A binder to this face of NirD, the small subunit of nitrite reductase from Actinomycetota, had to fit β-strands and a short loop where hydrophobic side chains lie among charged and polar ones. Covering the former risked burying the latter without partners.

Target sequence: MIEVCAVDDVPLGEGRAATVAQRRIAIFHADSGWYALEDGCPHLGGPLSDGILADHCVVCPLHDRRFDLASGEALTDGEGVTAHRVEVRGDRVCVELAPARALASAA

Starting nanobody, numbered sequentially rather than by an antibody scheme: QVQLVESGGGLVQAGGSLRLSCAASGLSDDISLMGWFRQAPGKEREFVAAIDSFGSTDYADSVKGRFTISRDNSKNTQYLQMNSLKPEDTAVYYCAAARAFFGKSARSIDYWGQGTQVTVSS

In silico complex, binder last:
């Protein structure tokens, strides 16, 4: 687990980009909890960290591509993104990066 | 283990230039960023410049246009070229490395060098 930021650094309903272990990721503070995805949308490279949170997904800012926050699965057509594990420890947001192109197992 | 060794500090007159070097050893492939922070007496350690593994750079507003960060990946060395130095630049300069970078906070830094003194006389 790598500590990335404080919980207060990502307001509820928002996402933020970070560079962790040489990878660009998006960290999201959703109503249901904390999530992290690889930041680039597969089709157009738009940063998912700028996307709109809607229920259990993030909507790509460039097109209406939708990705599940927990799994990174594409909810529209096309390729999904890698999802990373997030754990809040005290007031700190920590991330464990998944291997590239591997699917993280959902609990 | 990661070790960061600074060099190139010293005394310089205002308007002069210095080039700082930071030689790194033991870097793991999860280091995403290297950079410089500085601390003047009685002040908090503040961000100066950073360069990530993709070559993207960032600077504190107070040094933009005067300082340039660069790195030589083949030597695991980063450089801070400091031009048009002012007395306000007087500080201990610390090399820094991080696995995760979020904001310009010193709290993001995993490894620090020992620091090198830069003194700019008027």
């Amino acid at each position: 687990m790598i500590e990335v930021c404080a919980v207060d650094d990502v307001p509820l309903g928002e996402g933020r980009a970070a560079t962790v272990a040489q990878r660009r990721i998006a960290i999201f503070h959703a109503d249901s909890g904390w999530y992290a995805l690889e930041d680039g949308c597969p089709h157009l490279g738009g940063p998912l960290s700028d996307g709109i949170l809607a229920d259990h997904c993030v909507v790509c800012p460039l097109h209406d591509r939708r990705f599940d926050l927990a799994s990174g699965e594409a909810l529209t057509d096309g390729e999904g993104v890698t999802a990373h594990r997030v754990e809040v420890r005290g007031d700190r947001v920590c991330v464990e990066l998944a291997p590239a192109r591997a699917l993280a197992s959902a609990a | 283990q990661v070790q960061l060794v600074e060099s190139g500090g010293g005394l310089v007159q205002a308007g002069g230039s210095l080039r700082l070097s930071c030689a790194a050893s033991g870097l793991s492939d999860d280091i995403s960023l290297m950079g410089w922070f500085r601390q003047a007496p009685g002040k908090e350690r503040e961000f100066v410049a950073a360069i990530d593994s993709f070559g993207s750079t960032d600077y504190a507003d107070s040094v933009k246009g005067r300082f340039t960060i660069s790195r030589d990946n083949s030597k695991n060395t980063q450089y801070l070229q400091m031009n048009s130095l002012k007395p306000e630049d007087t500080a201990v300069y610390y090399c820094a490395a991080a696995r995760a970078f979020f904001g310009k906070s010193a709290r993001s830094i995993d490894y620090w060098g020992q620091g090198t003194q830069v003194t700019v006389s008027s």

Every structure and binding outcome here came from computation, not experiment. The starting nanobody could not be placed confidently on the target. Each mutant was made from, and compared with, the best design so far, called the working design. All substitutions were in the binder.

Given S108N in CDR3, the model expected improved binding. A defined complex emerged, with N108 hydrogen-bonded to the target's R92 side chain and V4 backbone. The longer amide plausibly reached partners that serine could not, and this mutant became the working design.

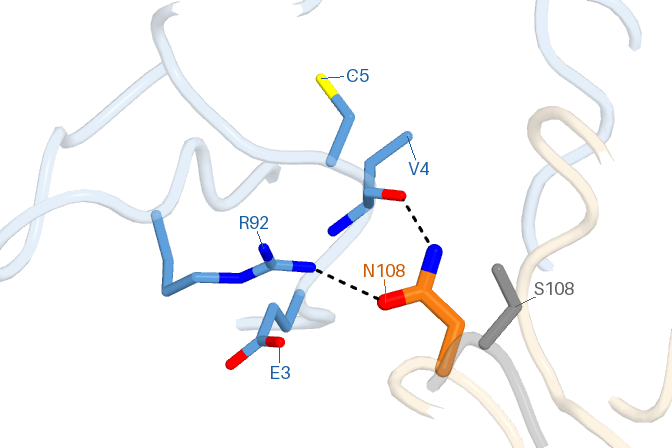
S108N near target E3, V4, C5 and R92, with the old side chain gray, the new one orange and target residues blue. Here and below, any dashes link polar atoms that lie close in one sampled model; the description keeps to bonds found in a majority of the models.

In terms of predicted binding, S53R (CDR2) with F101H (CDR3) was a step backward, and the binder's placement became uncertain. S53 had rested against target Q22, while F101 had formed a backbone-to-backbone hydrogen bond with target T19. Histidine could in principle keep that bond, and arginine might be repelled by the target's R23 and R24, but neither substitution was isolated.

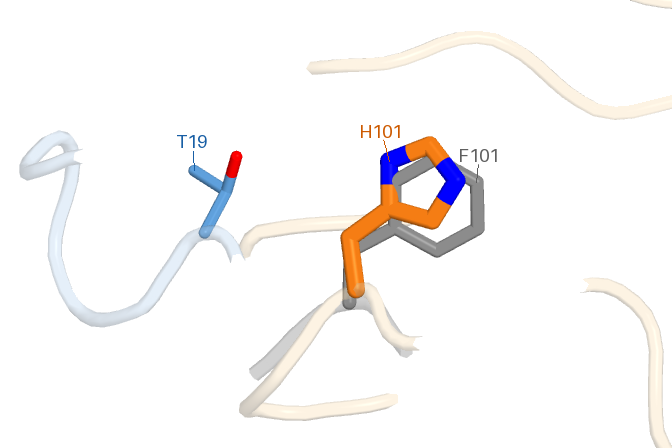
F101H beside target T19.

With S53K and the CDR3 substitutions R99K and N108D, the binder was expected to bind far less tightly, and no reliable complex remained. R99 had contacted target I2 and bonded to A21 through its backbone. Aspartate lacks the side-chain donor of N108, and lysine again put a positive charge at position 53; either could have contributed.

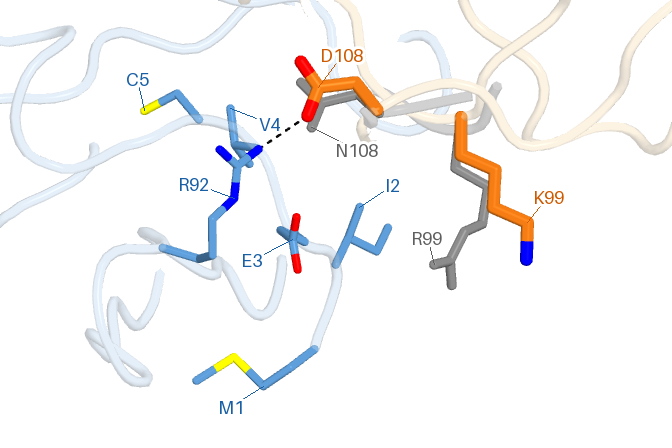
R99K and N108D near target M1 to C5 and R92.

Introducing D29S into CDR1 left the predicted affinity about the same, and it was not retained. Both residues hydrogen-bonded to target Q22 through their own backbone, which suggested that the carboxylate was dispensable.

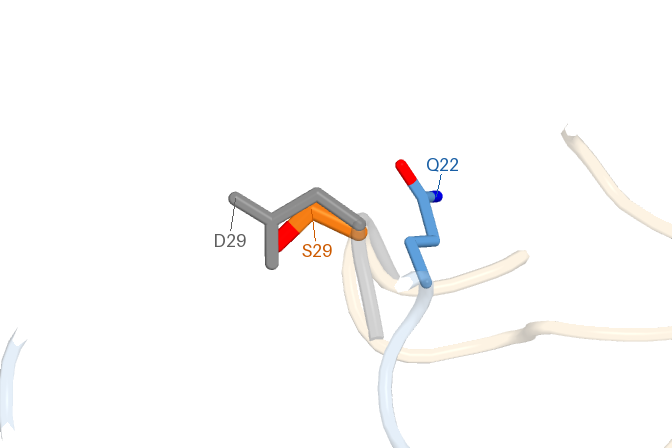
D29S beside target Q22.

Given S53T, the model expected essentially unaltered binding. Threonine lay against target Q22 just as serine had, so the extra methyl group was accommodated without evident benefit. The working design kept serine.

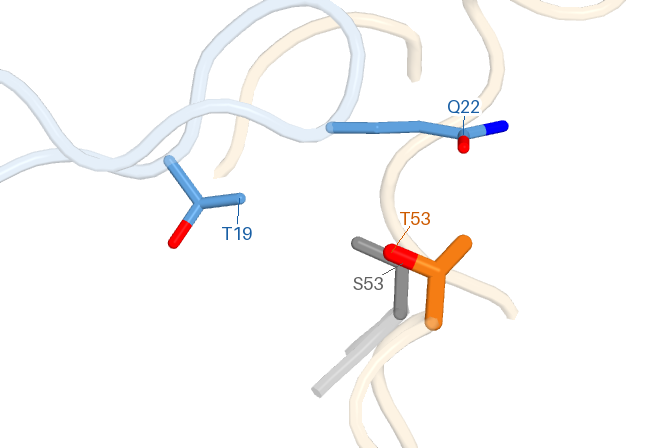
S53T near target T19 and Q22.

For predicted binding, I31T and S32K (CDR1) together with A100S (CDR3) were a large setback that left the pose unresolved. The I31 backbone had bonded to target Q22, S32 had touched T19 and bonded to the backbones of A21 and Q22, and A100 had rested on V4. Lysine may have been too long for the niche of S32, and serine too polar beside V4, although their effects were not separable.

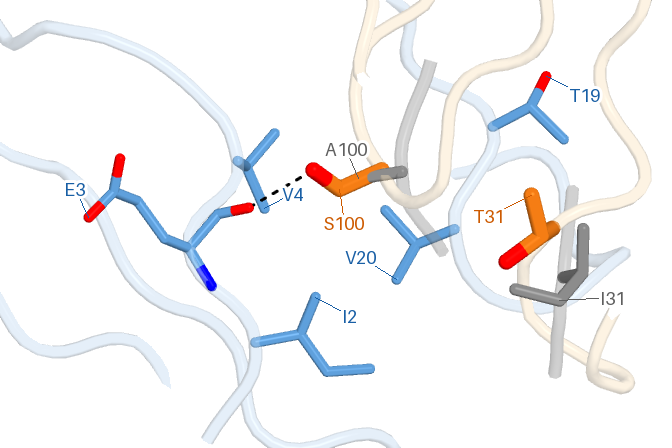
A100S and I31T with target I2, E3, V4, T19 and V20.

With D29I and S32N, the binder was expected to bind less tightly and could no longer be docked with confidence. Isoleucine could in principle have preserved the backbone bond from position 29 to target Q22, whereas asparagine replaced the small serine that fitted against the target's A21–Q22 loop.

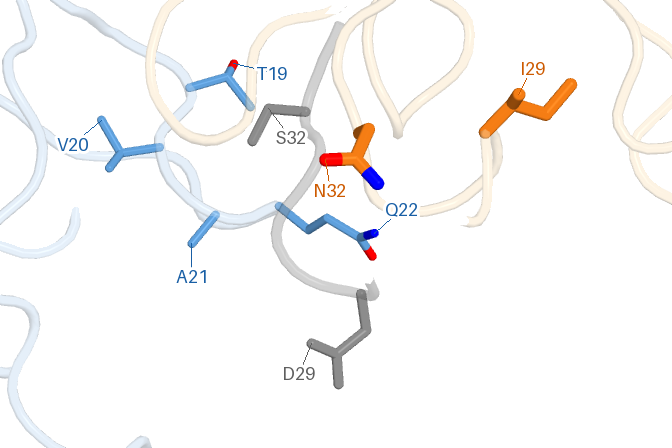
S32N and D29I laid onto the earlier design's pose, with target T19 to Q22.

Introducing F54V (CDR2) with F102H and R107I (CDR3) sharply decreased the predicted affinity and left no dependable pose. F54 had covered target T19, Q22, R23 and R24, and F102 had covered V4, C5, D9 and R16. R107 had formed a salt bridge with target E3 while lying against the like-charged R92. The mutant thus gave up two broad phenyl rings and an ion pair at once, any of which might have mattered.

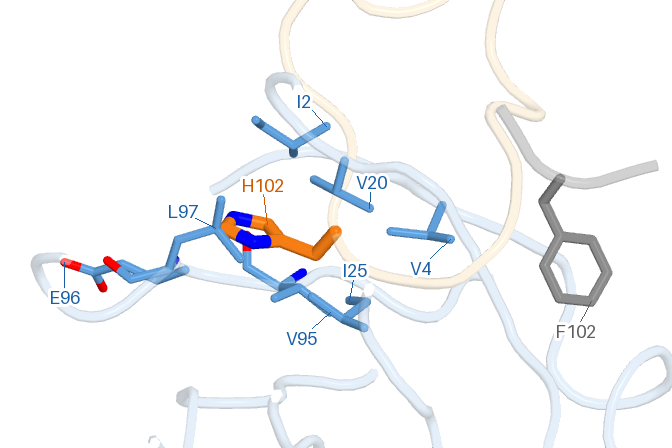
F102H laid onto the earlier design's pose, with target residues including I2, V4, V20 and I25.

Given D52S, F54Y and S56I, all in CDR2, the model expected diminished binding and gave no convincing placement. D52 had only grazed target T19 and R24, and S56 had lacked a steady partner. Tyrosine kept the ring at position 54, so its added hydroxyl or the lost negative charge near R24 might have been responsible, but the contacts did not settle this.

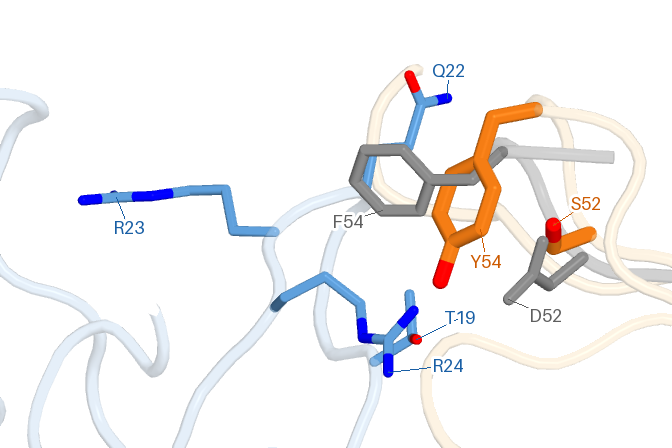
F54Y and D52S laid onto the earlier design's pose, with target T19, Q22, R23 and R24.

In terms of predicted binding, S32N alone fell below the working design, again without a trustworthy pose. It was therefore harmful even without D29I. Serine's short hydroxyl probably met the backbone of target A21 and Q22 at a distance that a larger amide could not match.

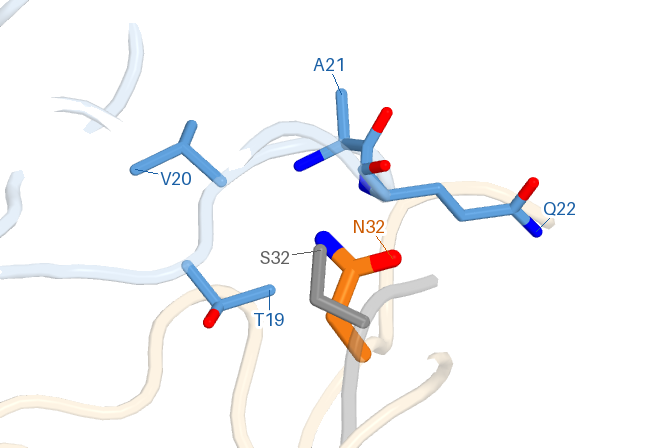
S32N beside target T19 to Q22.

With S32T, F54L and F102I, the binder was expected to bind much less tightly, and its position was undefined. Threonine kept a hydroxyl but added a branch next to the target loop. Leucine and isoleucine remained hydrophobic but lacked the flat faces that had spanned target T19 to R24 and V4 to R16. Shape apparently mattered as well as chemical class, though no single position could be blamed.

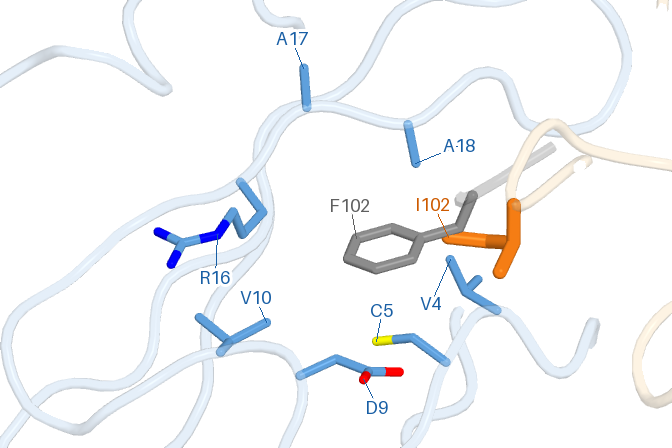
F102I laid onto the earlier design's pose, with target residues including V4, C5, D9, R16 and A18.

Introducing D58N (CDR2) with A98G and A100V (CDR3) greatly increased the predicted affinity, and all three were carried forward. Positions 58 and 98 had no steady target contact before or after. V100 reached target V20 in addition to V4, plausibly filling hydrophobic space that alanine had left empty, although indirect effects of the other substitutions could not be excluded. Elsewhere, binder D52 settled against target T19, while S53 drew away from Q22 and N108 lost both hydrogen bonds.

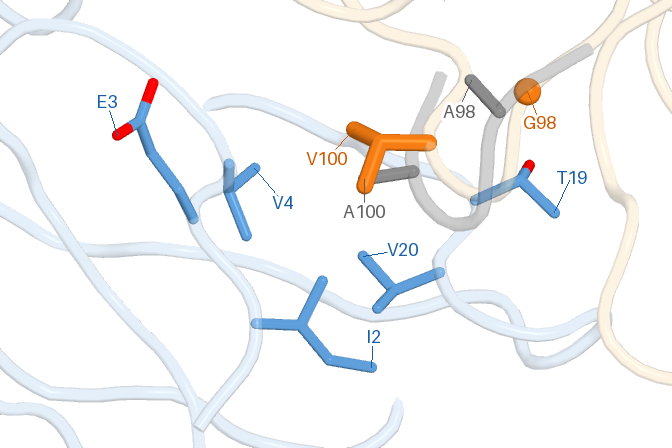
A100V and A98G with target I2, E3, V4, T19 and V20.

Given D52Y, the model expected greatly diminished binding, with no well-defined complex. In the new working design, D52 lay against target T19, hydrogen-bonded to it and formed a salt bridge with R24. Tyrosine removed the charge and added a bulky ring, so this position appeared to need a compact acid.

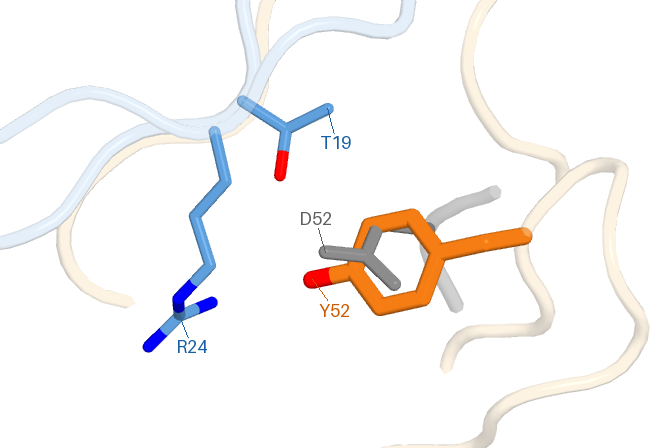
D52Y near target T19 and R24.

For predicted binding, D29H with F54S was a large step backward, and the pose became unreliable. Position 29 had bonded to target Q22 only through its backbone, whereas serine could hardly replace a ring spread over T19, Q22, R23 and R24. The loss of F54 was the likelier cause, though it was not tested alone.

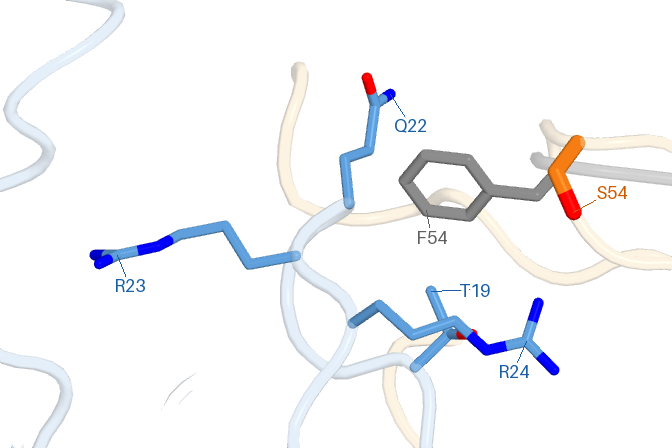
F54S laid onto the earlier design's pose, with target T19, Q22, R23 and R24.

With S53T and R99V, the binder was expected to bind more tightly, and both entered the working design. T53 restored contact with target Q22, which serine by then scarcely reached. V99 kept the backbone bond to target A21 and added side-chain packing against I2 and A21, a nonpolar patch that plausibly suited a short hydrophobe better than arginine. The earlier neutrality of S53T pointed toward R99V, but that test had used a different background.

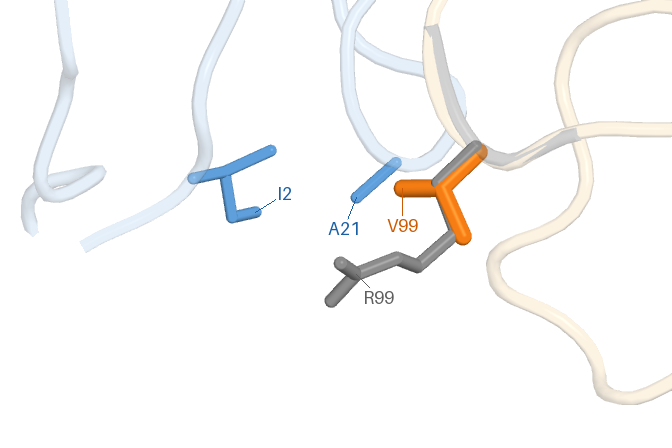
R99V beside target I2 and A21.

Introducing D29L, T53R and V100A strongly decreased the predicted affinity and left the complex unresolved. Besides altering position 29, whose backbone had bonded to target Q22, the mutant shortened the valine that spanned V4 and V20 and placed a long cation where threonine had met Q22. The latter changes were consistent with earlier trends, but their shares were unknown.

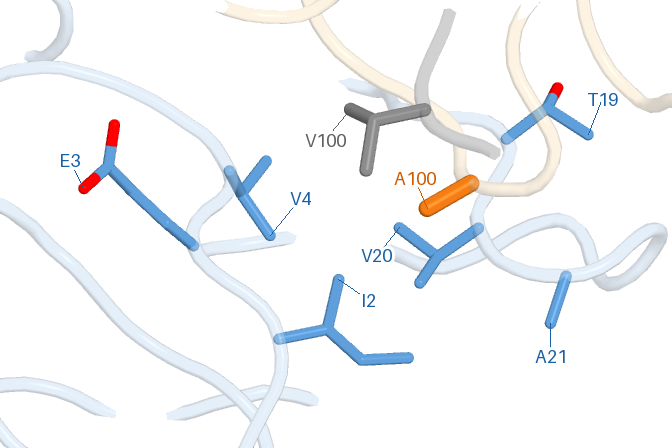
V100A laid onto the earlier design's pose, with target I2 to V4 and T19 to A21.

The best design carried S53T, D58N, A98G, R99V, A100V and S108N. It had a confidently modelled interface and was predicted to bind far better than the starting nanobody.

Final sequence: QVQLVESGGGLVQAGGSLRLSCAASGLSDDISLMGWFRQAPGKEREFVAAIDTFGSTNYADSVKGRFTISRDNSKNTQYLQMNSLKPEDTAVYYCAAGVVFFGKSARNIDYWGQGTQVTVSS

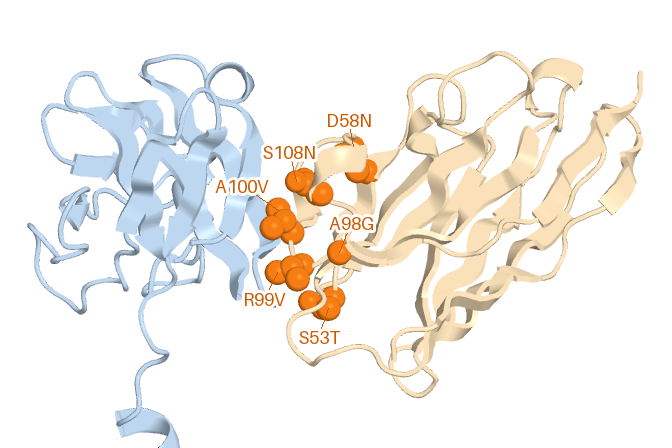
The final complex, with the target pale blue, the binder pale orange and side chains that differ from the start as orange spheres.

Overall, the predictions favored a binder that gripped the target's T19–Q22 segment with backbone hydrogen bonds from positions 29, 31, 99 and 101, supported by a small serine at 32. They favored compact hydrophobes at 99 and 100 against target I2, A21, V4 and V20. Phenylalanines at 54 and 102 covered the patches around target Q22 and R24 and around V4, A18 and R16, although these rings were only ever replaced alongside other residues. Binder D52 and S56 paired with target R24, R107 paired with E3, and a small hydroxyl residue suited position 53. N108 helped early but made no steady contact in the final complex.

The predictions most clearly disfavored asparagine at 32 and tyrosine at 52. On the weaker evidence of combined substitutions, they also argued against other enlargements at 32, positive charge at 53, a smaller or polar residue at 100, and the loss of either phenyl ring at 54 or 102.